# Mutating a minibinder against a RidA family protein

The target was a RidA family protein from Pseudonocardia.

Target sequence: MSRFERTVGQSPILPGTVSANGLVFTSGLIAPAAFAAITSGAVVPASRQIVDTVATLRATLAAAGVGVEDVVKVNAYLSSADLTADWNDAFLGVWPGGGPARTTLVVGFTSPAVHFELEAVAATP

Starting binder sequence: MKLQFQIINAKTAEVDEDEADSIDEALEKAEEYFGDPELVEEIENELFYVAYYEKGDDEFTVVVEK

The predicted pose of the binder on its target:
């Protein structure tokens, strides 16, 4: 048996998760429409990217047998500081009583189509 | 064989998952779920087909994994 377990992710080089030693690590996740927009040139509103990325996080964790209640750390990457309120609202929608440890940064993405990326670490029950 | 697809509620980010034999079948299942919604936008690449739907004030995303 492999020392590490993997789930399928958003591309052949981006696994959904890698698990080891009771911890589940997601790849950096973006909204599927944003990923598609990289090559198509479509415009996906940043607020929609945040919601769809959170939904992708829920599905990604479920594939690894964990849920948002198991998440201990999130890193969020924003294309602009103007998105901070939208991300904080989404965060509190998932974890209203306070949630995982947080890091939130404004970054440059490898594509102008992308406005939000999220990665998480969960602990297995 | 089967394509995996997700239905995302745009307000809550909640996800329902199912499978289908084709993109057309996935959209049919999602449209039954919503009750005759309006397709607003489609975005596709080699890995995903994504459709945005509206029904009244509700908004949904359907993601089909290719």
């Amino acid at each position: 048996m492999s020392r590490f377990e993997r789930t399928v992710g958003q591309s052949p080089i981006l696994p959904g998760t890698v698990s080891a030693n009771g911890l589940v690590f997601t790849s950096g996740l973006i909204a599927p429409a944003a990923f598609a927009a990289i090559t198509s040139g479509a415009v996906v509103p940043a607020s929609r990217q945040i919601v769809d990325t959170v939904a992708t996080l829920r599905a990604t964790l479920a594939a690894a047998g964990v849920g948002v209640e198991d998440v201990v750390k999130v890193n969020a990457y924003l294309s602009s500081a103007d998105l901070t309120a939208d991300w904080n609202d989404a965060f509190l929608g998932v974890w209203p009583g306070g949630g995982p440890a947080r890091t939130t940064l404004v970054v440059g993405f490898t594509s102008p189509a992308v406005h939000f990326e999220l990665e998480a670490v969960a602990a297995t029950p | 064989m089967k394509l995996q697809f997700q239905i995302i509620n745009a307000k809550t980010a909640e996800v329902d998952e199912d499978e289908a034999d084709s993109i057309d079948e996935a959209l049919e299942k999602a449209e039954e779920y919503f009750g005759d919604p309006e397709l607003v936008e489609e975005i596709e690449n080699e890995l995903f087909y994504v459709a945005y739907y509206e029904k009244g004030d509700d908004e949904f995303t359907v993601v089909v994994e290719k």

All structures and outcomes described here were computed predictions, and none was tested in the laboratory.

1. The first variant combined A13D in the binder's second strand with I43Y in its third, and the modelled interaction got weaker. The mutations added a negative charge and a bulky ring, but neither the starting design nor the variant could be placed reliably on the target, so no contacts explained the result. The starting design remained the parent.

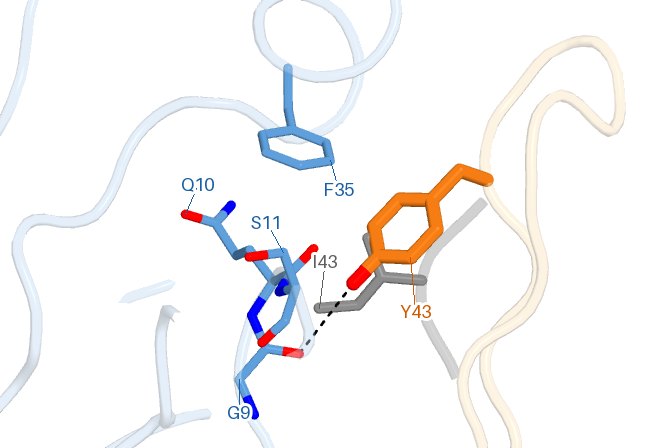
I43Y near target Gly9, Gln10, Ser11 and Phe35, with the parent laid onto the variant's pose; the old side chain is gray, the new one orange and target residues blue. In every panel, a dashed line is a polar contact in that particular model; the text goes by what most predictions agree on, which may be fewer bonds.

2. E44K in the third strand and Y52F in the fourth were together predicted to impair binding. One reversed a charge and the other removed a hydroxyl group. The binder still lacked a well-defined position on the target, leaving the cause unknown, and both mutations were dropped.

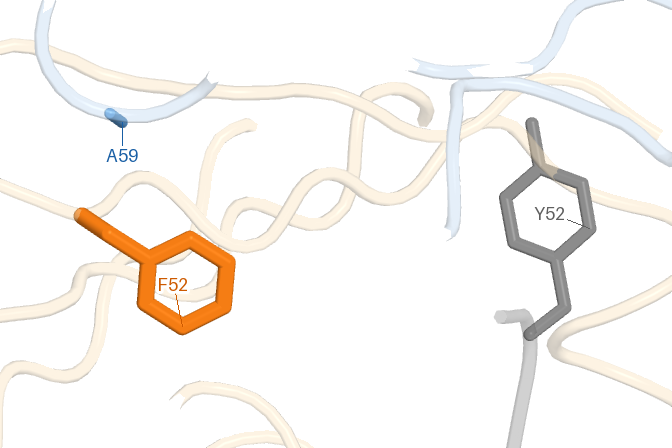
Y52F near target Ala59, with the parent laid onto the variant's pose.

3. With E65Q alone, in the fifth strand, the modelled interaction became much stronger. The binder now took up a defined position, with Gln65 hydrogen-bonded to the backbone of target Gly9. Glutamine is about the size of glutamate, but it is neutral and can donate a hydrogen bond, which probably suited this stretch of backbone better. This variant became the parent.

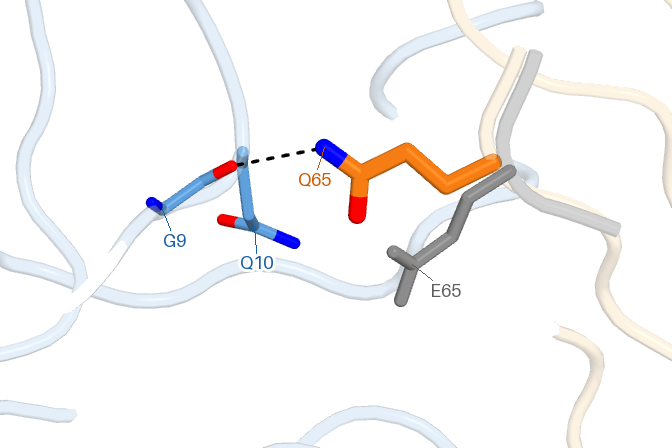
E65Q beside target Gly9 and Gln10.

4. Pairing E14D in the second strand with L47Q in a loop weakened the modelled interaction. Binder residue 14 only grazed target Arg58 in either form. Leu47 had rested against target Ser11 and Phe35, whereas Gln47 kept only Phe35. Binder Val15 also shifted from target Ala59 to Arg58, and binder Asn45 lost its hydrogen bond to target Thr39. Poorer loop packing may have contributed, and the parent was kept.

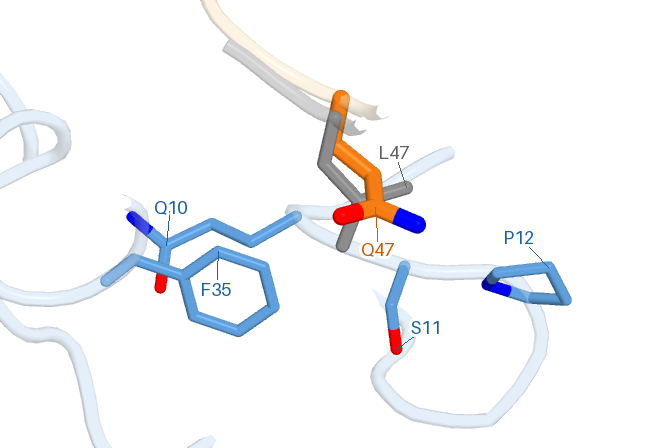
L47Q with target Gln10, Ser11, Pro12 and Phe35.

5. L47Q was tried again, now with V40E in the third strand, and the pair was predicted to impair binding severely. In the parent, Leu47 lay against target Ser11 and Phe35, while Val40 had no consistent target contact. The variant could not be placed reliably. A charge at position 40 might have disturbed the binder's own fold, but that mutation was not tested alone.

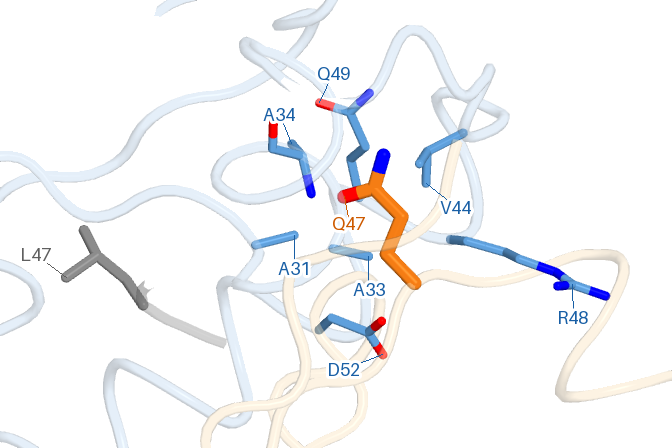
L47Q, with the variant laid onto the parent's pose and target residues including Ala33, Val44, Arg48 and Asp52.

6. Q6M's position was explored with Q6E in the first strand, alongside A13M in the second and F48Y in the fourth, and the modelled interaction weakened. Residue 6 stayed at the fringe of target Ala59. Ala13 had packed against target Val51, Val54 and Ala55; the longer methionine exchanged Ala55 for Ala90 and Gly93, keeping the backbone hydrogen bond to target Arg58. Tyr48 retained the phenylalanine's contacts with target Gln10, Pro32 and Phe35. The cost may have arisen elsewhere, since binder Asn45 and Gln65 lost their hydrogen bonds to target Thr39 and Gly9.

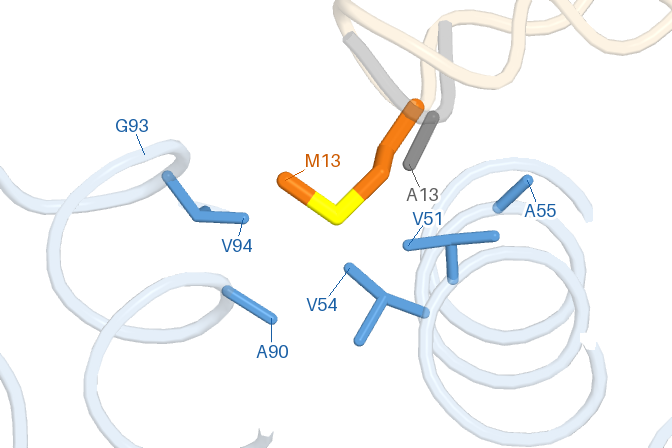
A13M among target Val51, Val54, Ala55, Ala90, Gly93 and Val94.

7. The combination of E44R, Y52D and V63F, in the third, fourth and fifth strands, made the modelled interaction far weaker. Glu44 had only brushed target Ala36 and Ser40, but Tyr52 had packed against target Ala33 and Arg48 and hydrogen-bonded to target Asp52, and Val63 had rested on target Pro32. No dependable arrangement remained. Replacing the tyrosine ring with a negative charge near a target aspartate was a plausible cause, though the other mutations may have shared the blame.

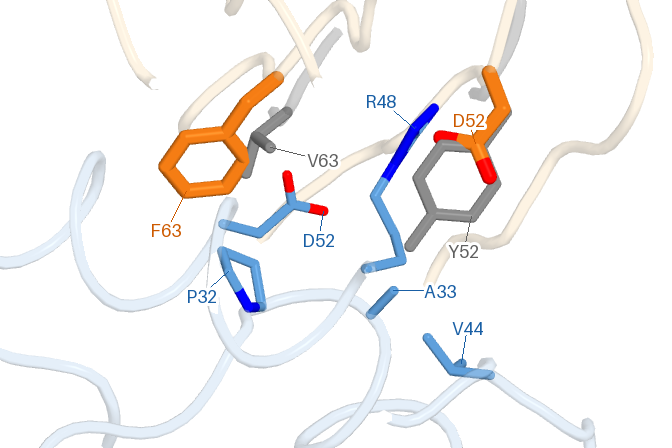
Y52D and V63F with target Pro32, Ala33, Val44, Arg48 and Asp52.

8. A10Q in a loop and Q65R in the fifth strand were predicted to improve binding. Ala10 had scarcely reached target Val51, whereas binder Gln10 packed against it and hydrogen-bonded to target Asp52. Arg65, also a hydrogen-bond donor, preserved the link to the target's Gly9 backbone, while binder Asn45 lost its bond to target Thr39. The longer reach at position 10 offered a likely explanation, although neither mutation was isolated. Both were carried into the new parent.

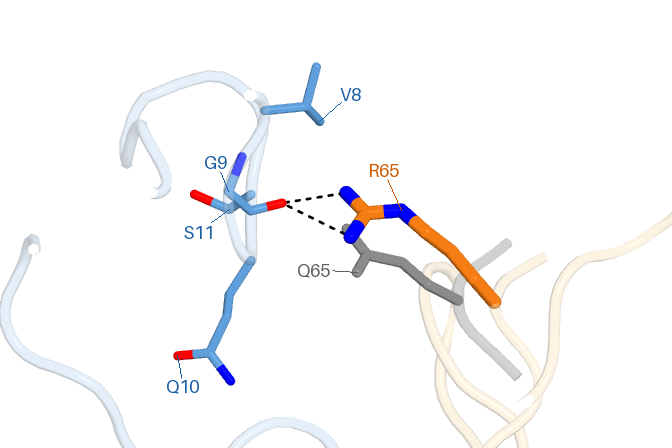
Q65R beside target Val8, Gly9, Gln10 and Ser11.

9. With Q10S, F48Y and the reversion R65Q, the modelled interaction got weaker. Binder Ser10 still hydrogen-bonded to target Asp52 but no longer packed against Val51. Tyr48 kept target Gln10 and Phe35 and lost Pro32, and Gln65 made no lasting contact. Binder Ala13 gained packing with target Ala55, but binder Tyr52 lost its hydrogen bond to target Asp52. Several small losses seemed to add up, and the parent stayed unchanged.

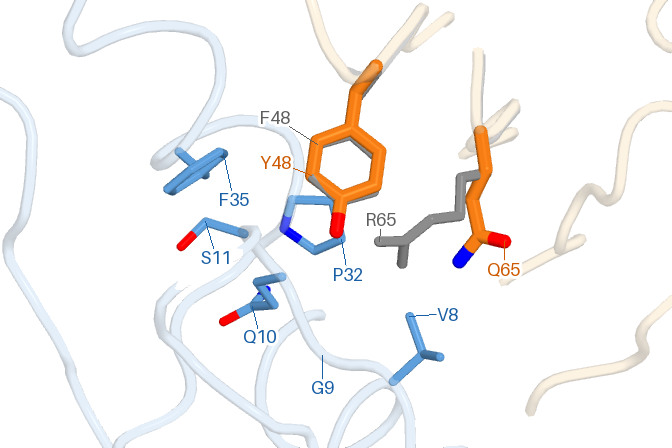
F48Y and R65Q with target Gly9, Gln10, Pro32 and Phe35.

10. N9Q in the first strand and E59Y in the fifth were predicted to impair binding greatly. Binder residue 9 only skimmed target Val51 before and after, and residue 59 had no persistent target contact in either form. The contacts did not explain so large a loss, and the variant was discarded.

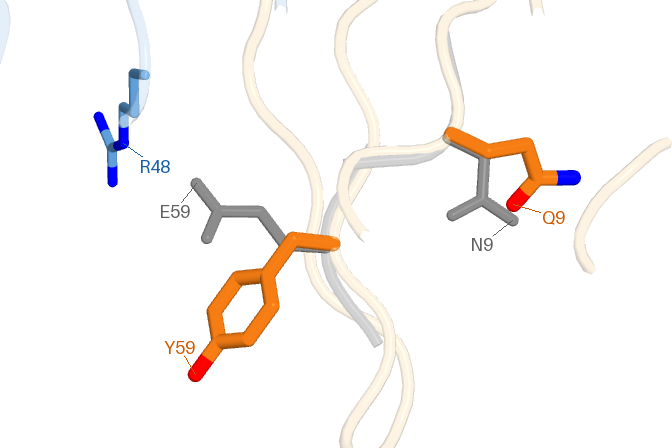
N9Q and E59Y with target Arg48.

11. Q6M in the first strand, with E41Q and I43V in the third, strengthened the modelled interaction. Gln6 had grazed target Ala59, and Met6 added only light touches on Pro32 and Thr56. Glu41 had hardly met target Val43 and Arg48, whereas Gln41 hydrogen-bonded to the backbone of the former and to the latter. Binder Ile43 had packed against target Ala36 and Ala42, and the smaller valine added Ala33 and Ala37, perhaps by sitting closer to this alanine-rich surface. Binder Tyr52 also gained packing with target Val44, and binder Glu54 formed a salt bridge with target Arg48. The credit could not be divided, and all three mutations entered the parent.

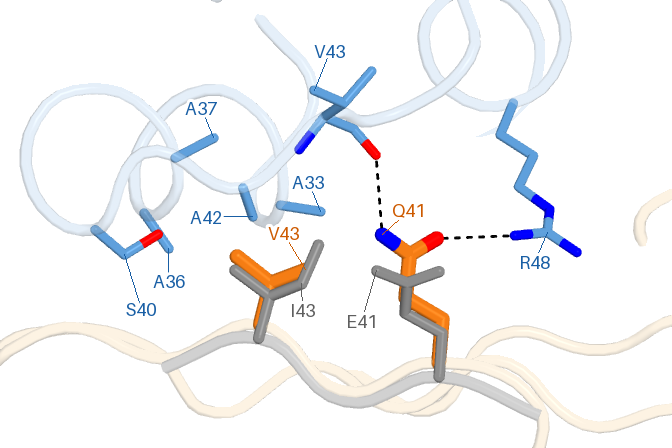
I43V and E41Q with target Ala33, Ala36, Ala37, Ala42, Val43 and Arg48.

12. Q10E together with Y52M was predicted to impair binding. Binder Gln10 had engaged target Val51 and Asp52; glutamate instead packed and formed a salt bridge with target Arg48, while lying close to the like charge of Asp52. Met52 kept target Val44 and Arg48 but lost the tyrosine's Ala33 contact and Asp52 hydrogen bond. Binder Thr61 gained a hydrogen bond to target Arg48, but Gln41 and Glu54 lost their bonds to it, and binder Val43 lost target Ala33. The new salt bridge apparently did not repay these costs.

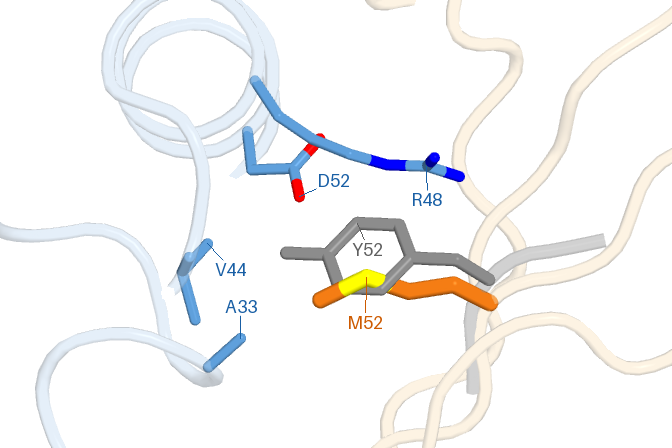
Y52M with target Ala33, Val44, Arg48 and Asp52.

13. The single mutation F48R left the modelled interaction much weaker. Binder Phe48 had nestled against target Gln10, Pro32 and Phe35, and with arginine there the binder had no settled position. Proline and phenylalanine offer nonpolar rings that suit an aromatic partner, so a flexible, charged side chain was probably a poor match. Phe48 was retained.

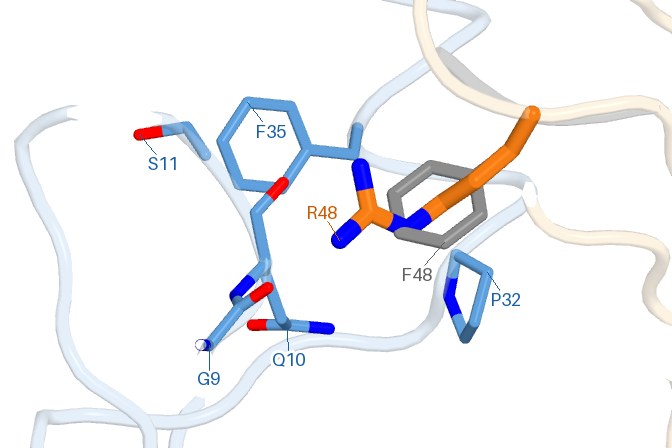
F48R near target Gln10, Pro32 and Phe35, with the variant laid onto the parent's pose.

14. For I8K in the first strand plus E59I, the prediction was sharply impaired binding. Ile8 had packed against target Asp52 and Ala55, while Glu59 lay just within reach of target Arg48. The variant could not be positioned reliably. Losing the branched hydrophobic side chain against the target helix may have mattered, as may losing the charge at position 59.

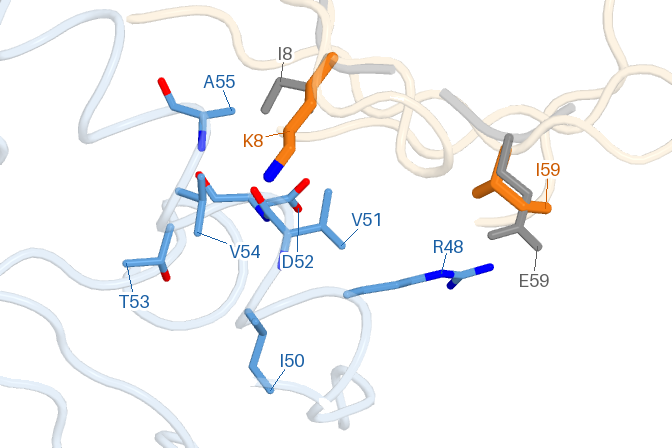
I8K and E59I near target Arg48, Val51, Asp52 and Ala55, with the variant laid onto the parent's pose.

15. When I8Q, Y52W and E59V were combined, the modelled interaction weakened greatly. No trustworthy arrangement emerged, so only the parent's contacts offered clues. Glutamine made position 8 polar where isoleucine had met target Asp52 and Ala55. Tryptophan was bulkier than Tyr52 and lacked its hydroxyl, and valine removed a negative charge near target Arg48. Any of these could have contributed.

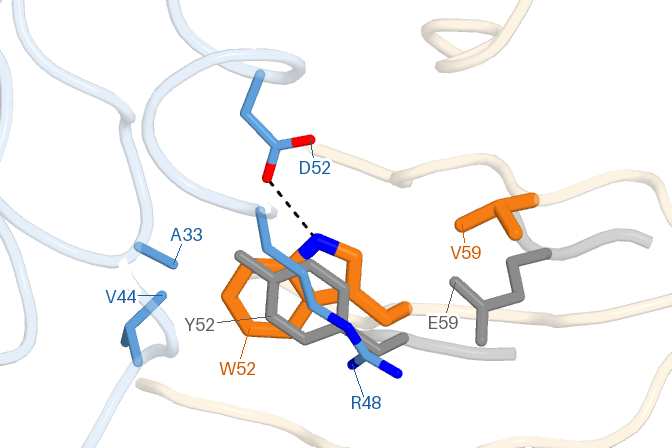
Y52W and E59V with target Ala33, Val44, Arg48 and Asp52.

16. E14Q and E17S in the second strand, accompanied by Y52F, were predicted to impair binding. Residue 14 still only brushed target Arg58, and residue 17 lost a marginal contact with target Ala59. Phe52 preserved the packing against target Ala33, Val44 and Arg48 but could not hydrogen-bond to target Asp52, and binder Gln41 lost its bond to Arg48. The missing hydroxyl was the likeliest cause, though it was not isolated. The parent was kept.

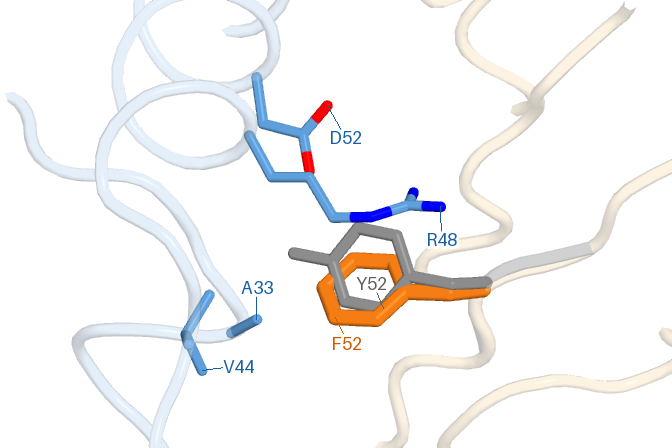
Y52F with target Ala33, Val44, Arg48 and Asp52.

The best design was variant 11, which differed from the start by Q6M, A10Q, E41Q, I43V and E65R. Its modelled interaction was far stronger than the starting design's, and its interface was predicted with confidence.

Final binder sequence: MKLQFMIINQKTAEVDEDEADSIDEALEKAEEYFGDPELVQEVENELFYVAYYEKGDDEFTVVVRK

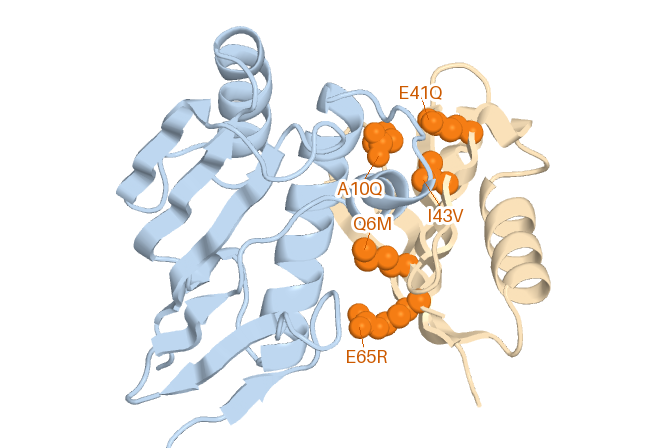
The whole final complex, with the target pale blue, the binder pale orange and side chains that differ from the start as orange spheres.

The predictions favored nonpolar packing against the target's helices. Binder Phe48 met target Pro32 and Phe35, Val50 and Val63 also lay on Pro32, Val43 covered the alanine-rich patch, and Ile8 and Ala13 rested on the helix bearing target Val54 and Ala55. Binder Leu47 added packing against target Ser11. Tyrosine suited binder position 52 because it appeared to supply both a ring for packing and a hydroxyl for target Asp52.

Around this packing, the predictions favored specific polar partners: binder Gln10 and Thr61 for target Asp52, binder Gln41 and Glu54 for target Arg48, and a hydrogen-bond donor at binder position 65 for the target's Gly9 backbone. The clearest things to avoid, each shown by a single mutation, were arginine at binder position 48 and glutamate at 65. Combined mutations also argued, less directly, against polar residues at 8 or 47, negative charges close to target Asp52, and replacing Tyr52. Every variant that replaced binder Glu59 was also predicted to bind much more weakly, although that residue made little contact.